Designing a nanobody against a putative phage tail protein

The target is a putative tail protein, or possibly one domain of it, from an unclassified member of the Caudoviricetes, the tailed phages. Its site combines a strand near the N terminus, the adjoining loops and a largely hydrophobic helical surface.

Target sequence: MKSKTITLPQPMMIDGKEQAEITINEPNIAAMQGLEMSGIIRGDITQLMILIPKITEISSADLNKISFANMAALSLGVTGFLG

Starting nanobody: QVQLVESGGGSVQAGGSLRLSCAASGQTFSIGLMGWFRQAPGKEREGVAALLTRTGVTYYADSVKGRFTVSLDNAKNTVYLQMNSLKPEDTALYYCAAQVIQPLSKTQQRISLYWGQGTQVTVSA

Here is the predicted structure of the unmutated complex.
Amino acid sequence: MKSKTITLPQPMMIDGKEQAEITINEPNIAAMQGLEMSGIIRGDITQLMILIPKITEISSADLNKISFANMAALSLGVTGFLG
Amino acid sequence: QVQLVESGGGSVQAGGSLRLSCAASGQTFSIGLMGWFRQAPGKEREGVAALLTRTGVTYYADSVKGRFTVSLDNAKNTVYLQMNSLKPEDTALYYCAAQVIQPLSKTQQRISLYWGQGTQVTVSA
């Protein structure tokens, strides 16, 4: 299984702790359930909000508060797995 | 190693335009994301615009949508920020940033963050 560690441009709260480094794991078939690869690659926010909590330590609750700059960085990490 | 150098800052009256440039040098083929941040006195640094280099997907802060455009010249490894309809609240030090992809092993990567030195933008009423 492949993974990436990414440094976010802005530290964010993860489970009550501020951190800037996030591990992103390669999505499997279960993580992609109900999602479209083209939507994720296109940067579809709705789909990214579903996928990211399944493949990182970021909960859905913490992700709801994310800055766009941090979301862009996460998109870079996620889309690299999809080709 | 990646180095980022911003240029194009300056002073302009409200309603005016400026175009910022950020030239990347070094191991530029590993850059996956380039973007712009700004910091006004007494405020935290905030994201302005970003561009994924492989797909061309762009992101913008709500405060600049419709006024600013980020673009990339791949041949020159240069990202631009076209800033139109400038307002006094756009006054800030503008920074270029890059996310660089570094393979660590066959199964792991690190995506590191590099910053430029900043270029000042001042918008007078």

All structures and effects on binding here are computed rather than measured, and may be mistaken. Residues are numbered sequentially along each chain, not by an antibody scheme.

At the start, the binder's CDR3 residues T107, Q109 and I111 form backbone hydrogen bonds along target S3, T5 and T7. CDR1 and CDR2 meet the helices, while framework residues reach target P9 and Q10. Each variant changes the best binder so far, called the parent, and is compared with it.

1. What does S112P do at a CDR3 position where serine makes no lasting contact with the target?

Prediction: Computed binding goes up, and this variant becomes the parent. The proline only grazes target T7, but other contacts shift. Binder L33 moves from target A73 to L76, binder Q99 leaves target L76 for I6 and A73, and binder F37 loses target Q10. Proline restricts the backbone, so it may hold CDR3 in a shape suited to the target strand.

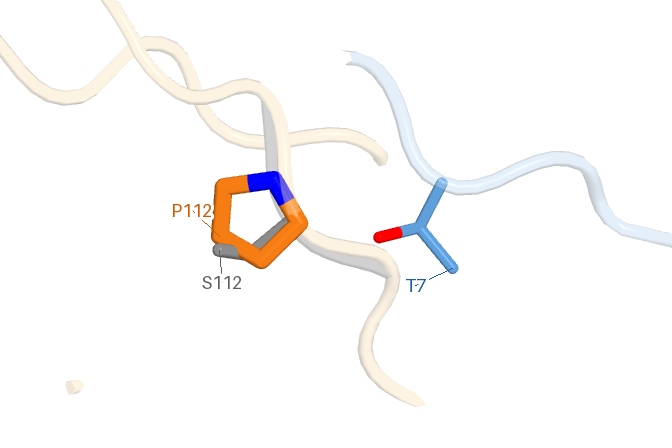
S112P is shown near target T7, with the old side chain gray, the new one orange and the target blue. Throughout, dashed lines are the polar contacts of just the one model drawn; the text counts only contacts that most of the models share.

2. How does G32I/P112Q fare, given that G32 in CDR1 lightly touches target L76 and P112 grazes target T7?

Prediction: The variant is expected to be a much weaker binder and is dropped. It cannot be placed reliably on the target. Isoleucine may crowd the space around the glycine, and glutamine may loosen CDR3, but the two effects cannot be separated here.

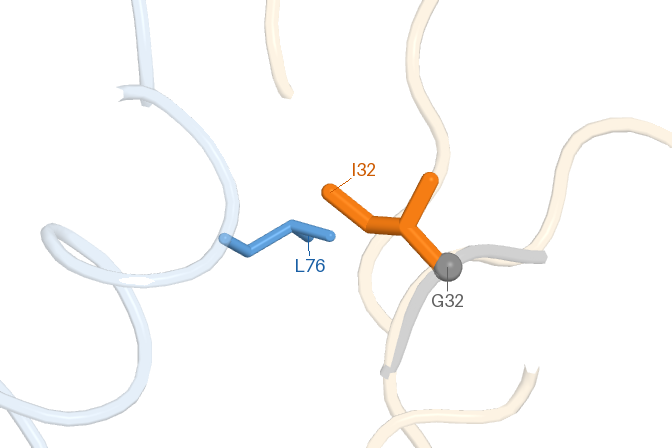
G32I is shown near target L76, with the variant laid onto the parent's pose.

3. Binder I111 rests against target K4 and I6 and pairs its backbone with target T5 and T7. What follows from I111L?

Prediction: Computed binding is about the same, so the parent stays. Leucine keeps those contacts and adds target L76, while binder Q99 shifts from target A73 to L76. Either aliphatic side chain seems able to support the strand pairing.

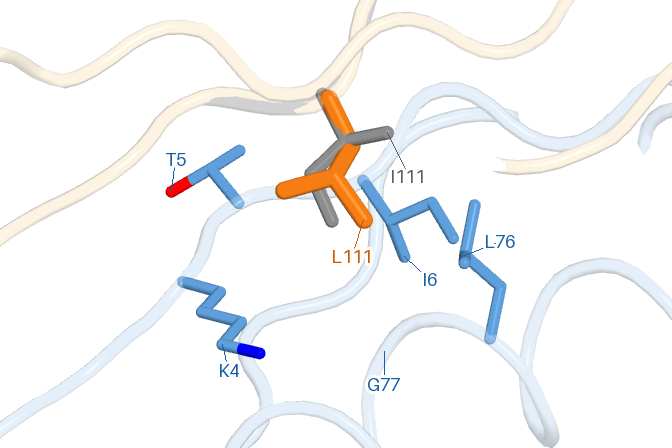
I111L is shown among target K4, T5, I6, L76 and G77.

4. What happens with L113P, which replaces a CDR3 leucine lying against target T7 and P9?

Prediction: This change is predicted to diminish binding greatly, and leucine stays. No dependable bound arrangement emerges. Proline has less reach than leucine and lacks a backbone NH, so it may both lose the packing and distort the chain beside the paired strand.

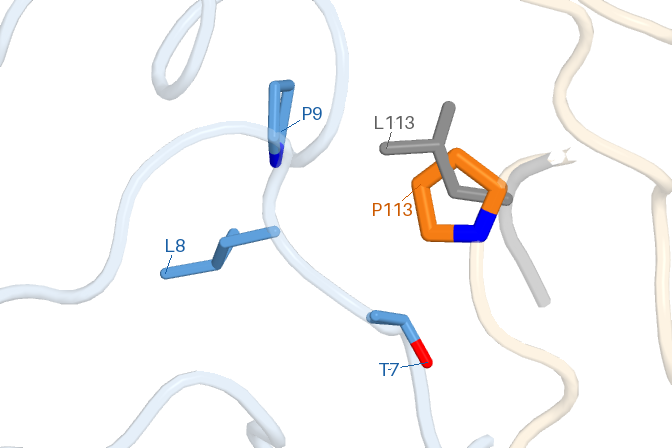
L113P is overlaid on the parent's pose beside target T7, L8 and P9.

5. What is the effect of G32F, which puts an aromatic ring where glycine skims target L76?

Prediction: Computed binding goes down sharply, and the change is discarded. The binder's position is again uncertain. Both variants with a large residue here fare badly, suggesting that CDR1 needs glycine's small size or its unusual backbone freedom.

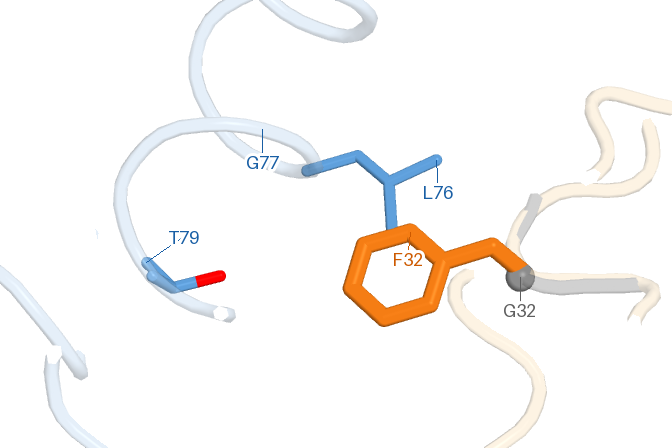
G32F is superimposed on the parent's pose near target L76, G77 and T79.

6. Binder A50 in CDR2 only just reaches target F68 and A72. How does A50Q compare?

Prediction: The variant is predicted to bind more tightly and becomes the parent. Glutamine settles against target A69, and binder W115 gains contact with target P9. Binder L33 returns from target L76 to A73, which binder Q99 releases. The longer side chain probably fills space beside the helix that alanine leaves open.

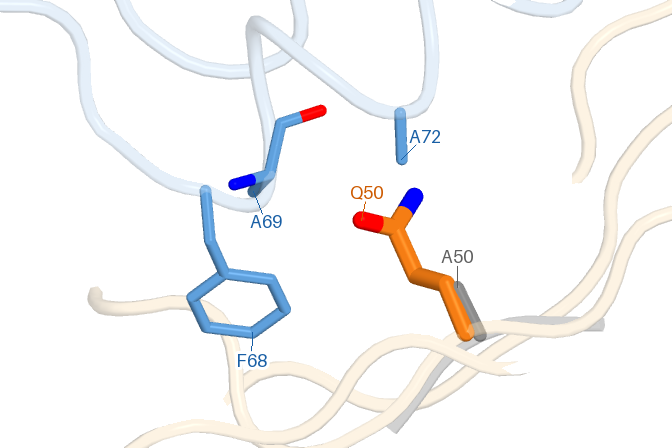
A50Q is shown with target F68, A69 and A72.

7. What comes of R110I/L113M, where the parent's arginine brushes target T5 and its leucine lies on target T7 and P9?

Prediction: Computed binding hardly moves, and neither change is kept. Each new side chain makes the contacts of the old one, and binder Q99 regains target A73. Flexible, hydrophobic methionine plausibly stands in for leucine, and the arginine's charge appears dispensable, although opposing effects could cancel.

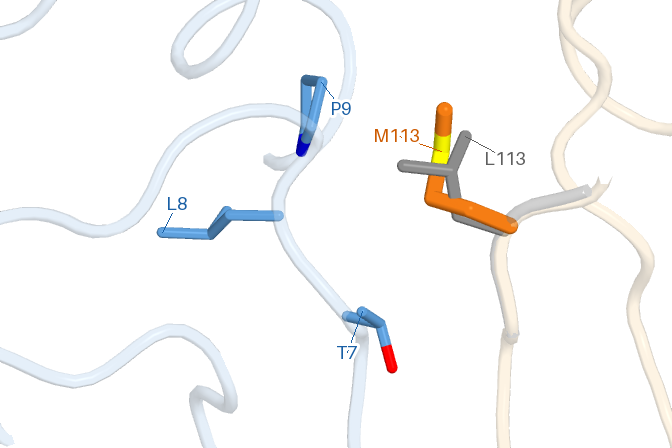
L113M is shown beside target T7, L8 and P9.

8. In CDR3, Q108 makes only faint contact with target M1 and S3. What does Q108H do?

Prediction: The variant is expected to bind about as well as the parent, which is retained. Histidine lies along target S3, K4 and T5, with hydrogen bonds to S3, including its backbone, and to T5. These added contacts do not explain the flat result, though polar bonds often just replace bonds to water.

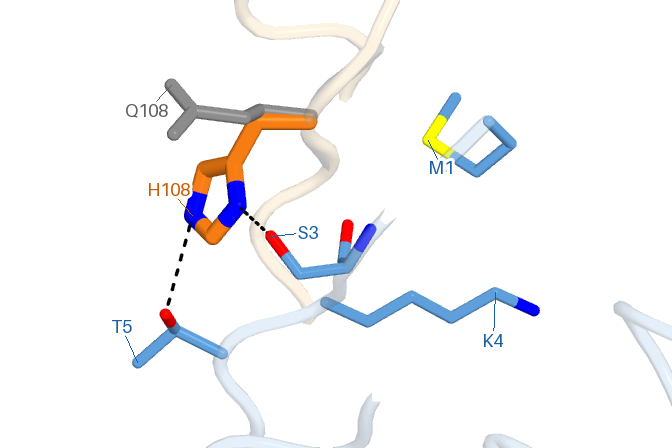
Q108H is shown with target M1, S3, K4 and T5.

9. Binder Q99 hydrogen-bonds to the backbone of target T7, and I101, also in CDR3, grazes target L76. How does Q99N/I101E fare?

Prediction: Together the changes are predicted to boost binding, and both pass into the parent. The shorter asparagine keeps the hydrogen bond, while glutamate lightly touches target K4 and L76. Asparagine may hold that bond with less flexibility to lose, and glutamate may be drawn to the lysine's positive charge. Neither is tested alone, so the credit belongs to the pair.

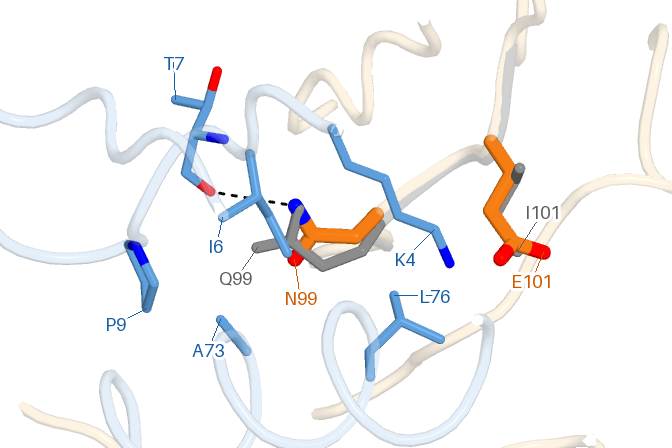
Q99N/I101E is shown among target K4, I6, T7, P9, A73 and L76.

10. What happens when P112I replaces the proline that grazes target T7?

Prediction: A much weaker binder is expected, so proline stays. The variant finds no convincing position on the target. Since proline makes so little contact, the loss probably reflects loop shape, with a bulky, branched residue suiting it less well than proline or the original serine.

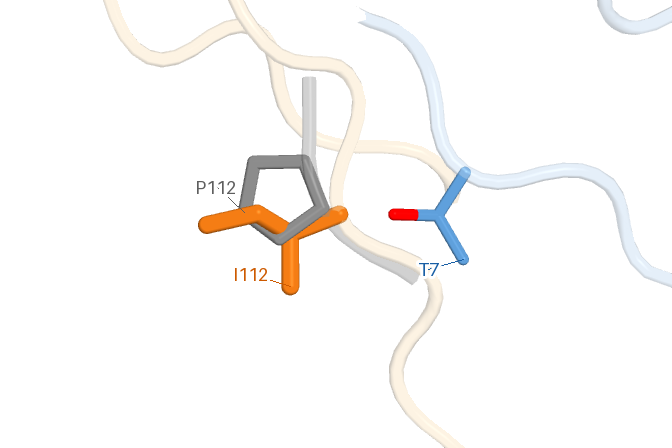
P112I is laid onto the parent's pose next to target T7.

11. Binder V57 in CDR2 leans on target R42. Does V57I make a difference?

Prediction: Computed binding stays roughly level, and valine is kept. Isoleucine leans on the same arginine, and its extra carbon apparently finds nothing further to hold.

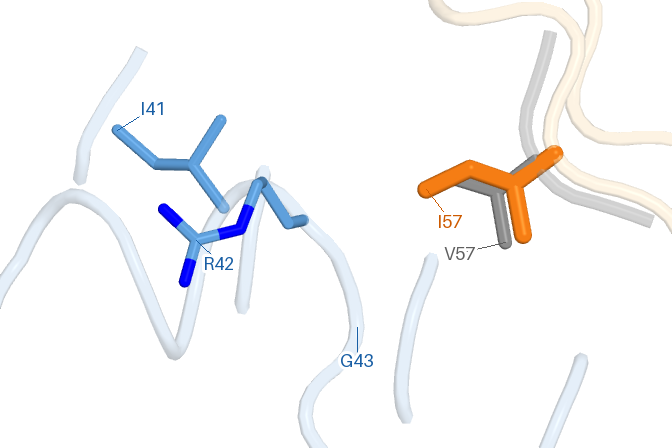
V57I is shown beside target I41, R42 and G43.

12. What does Y59W do where the CDR2 tyrosine covers target F68 and A72 and hydrogen-bonds to target S75?

Prediction: The variant is predicted to bind about as tightly as the parent and is not adopted. Tryptophan still covers target F68 and A72, and it touches S75 without the hydrogen bond. The preserved hydrophobic contact may be what matters most.

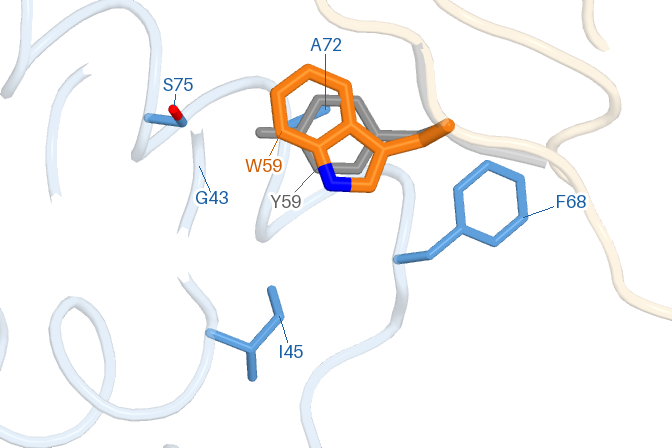
Y59W is shown with target G43, I45, F68, A72 and S75.

13. In CDR2, T55 makes glancing contact with target I41. How does T55K compare?

Prediction: Computed binding goes down steeply, and threonine remains. There is no trustworthy complex to show why. A long, positive lysine may be unwelcome beside the target's hydrophobic I41 and positive R42, or threonine may help shape the loop.

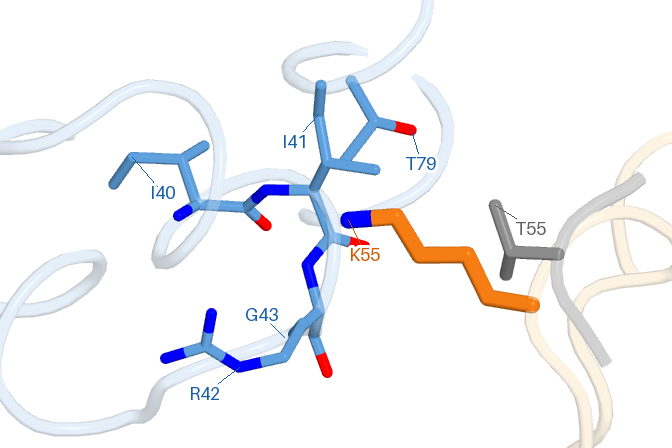
T55K is overlaid on the parent's pose near target I40, I41, R42, G43 and T79.

14. What follows from R110A/P112T, when R110 lightly touches target T5 and E21 and P112 grazes target T7?

Prediction: The variant is predicted to bind far more weakly and is set aside. Its placement on the target is unresolved. Losing proline is the likelier cause, since P112I alone does similar harm and R110I/L113M is tolerated, but R110A may contribute.

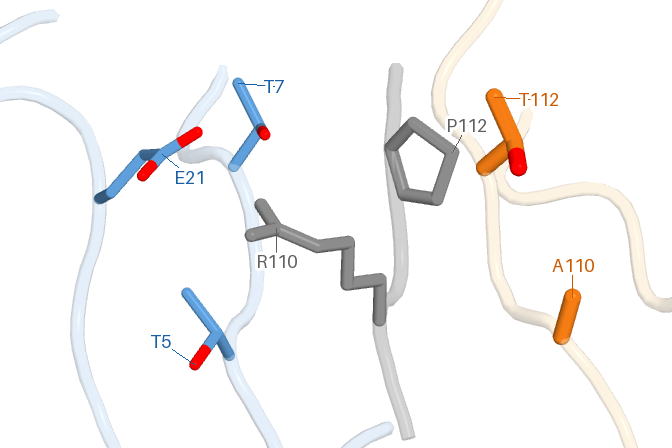
R110A/P112T is superimposed on the parent's pose with target T5, T7 and E21.

15. What is the effect of L113D, which puts an acidic side chain where leucine meets target T7 and P9?

Prediction: The change is predicted to diminish binding severely and is not kept. No reliable bound structure results. Short, charged aspartate probably cannot replace leucine's nonpolar contact with the target's proline ring, and it would be costly to shield from water.

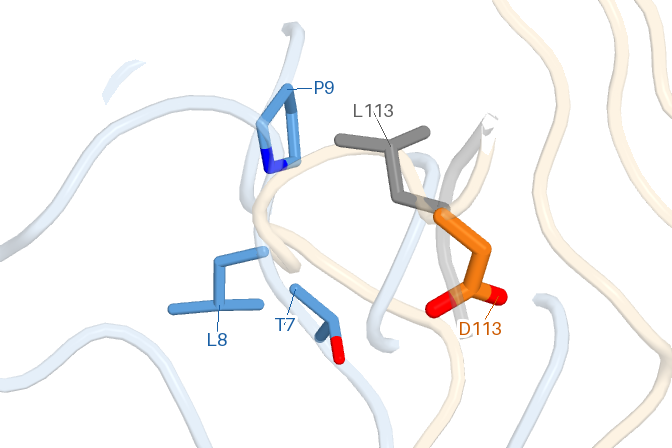
L113D is laid onto the parent's pose beside target T7, L8 and P9.

16. How does L113Y fare, with an aromatic ring replacing that same leucine against target T7 and P9?

Prediction: This variant is expected to be a far weaker binder, so the parent stands. Tyrosine keeps both contacts, and binder N99 gains target L76, so the contacts do not account for the loss. A large, rigid ring may fit less comfortably than leucine or methionine.

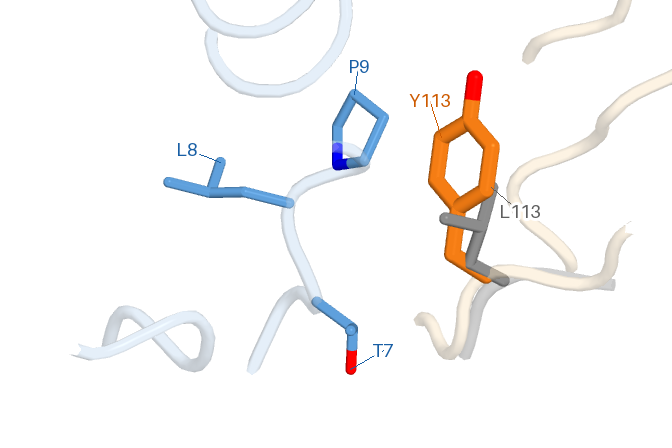
L113Y is shown with target T7, L8 and P9.

17. Binder Y59 lies on target F68 and A72 and hydrogen-bonds to target S75. What comes of Y59L?

Prediction: Computed binding is essentially unchanged, and tyrosine stays. Leucine holds target F68 and A72 but loses the hydrogen bond, while binder Q50 gains contact with target F68. Taken with Y59W, this suggests that the position needs hydrophobic bulk more than a ring or a hydroxyl.

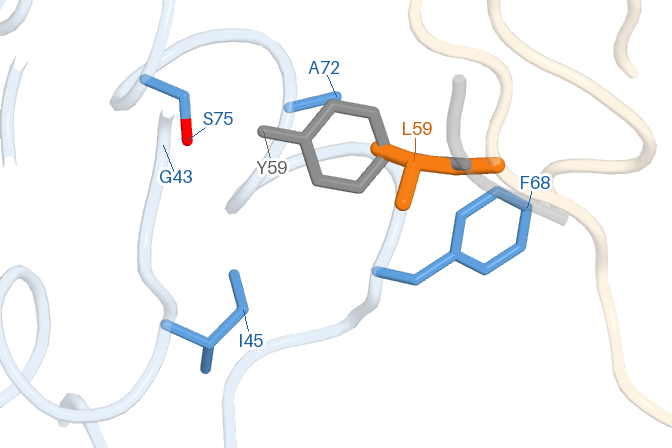
Y59L is shown among target G43, I45, F68, A72 and S75.

The best design is variant 9, which carries A50Q/Q99N/I101E/S112P. It is predicted to bind far more tightly than the starting nanobody, and its interface is modelled with confidence.

Final nanobody: QVQLVESGGGSVQAGGSLRLSCAASGQTFSIGLMGWFRQAPGKEREGVAQLLTRTGVTYYADSVKGRFTVSLDNAKNTVYLQMNSLKPEDTALYYCAANVEQPLSKTQQRIPLYWGQGTQVTVSA

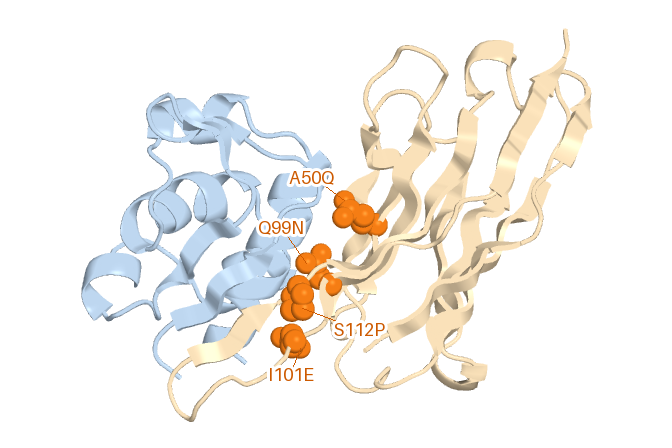
The whole final complex is shown with the target pale blue, the binder pale orange and the side chains that differ from the start as orange spheres.

Along the target strand, the predictions favor a CDR3 that pairs through the backbone of binder T107, Q109 and I111, with isoleucine or leucine at 111. They favor proline at 112, probably for its shape, and leucine or possibly methionine at 113 against target T7 and P9. Binder N99 and E101 are favored as a pair, one bonding to the backbone of target T7 and the other lying near target K4. Framework F37, R45 and W115, which are never varied, hold the target loop at P9 and Q10.

On the helical surface, the predictions favor glutamine at binder position 50, valine or isoleucine at 57, and a sizeable hydrophobic residue at 59, alongside the unvaried L33, L52 and A61. They argue against bulk at binder position 32, lysine at 55, replacing the proline at 112, and proline, aspartate or tyrosine at 113. Added contacts, as at binder position 108, need not raise computed binding, while residues that scarcely meet the target can matter greatly.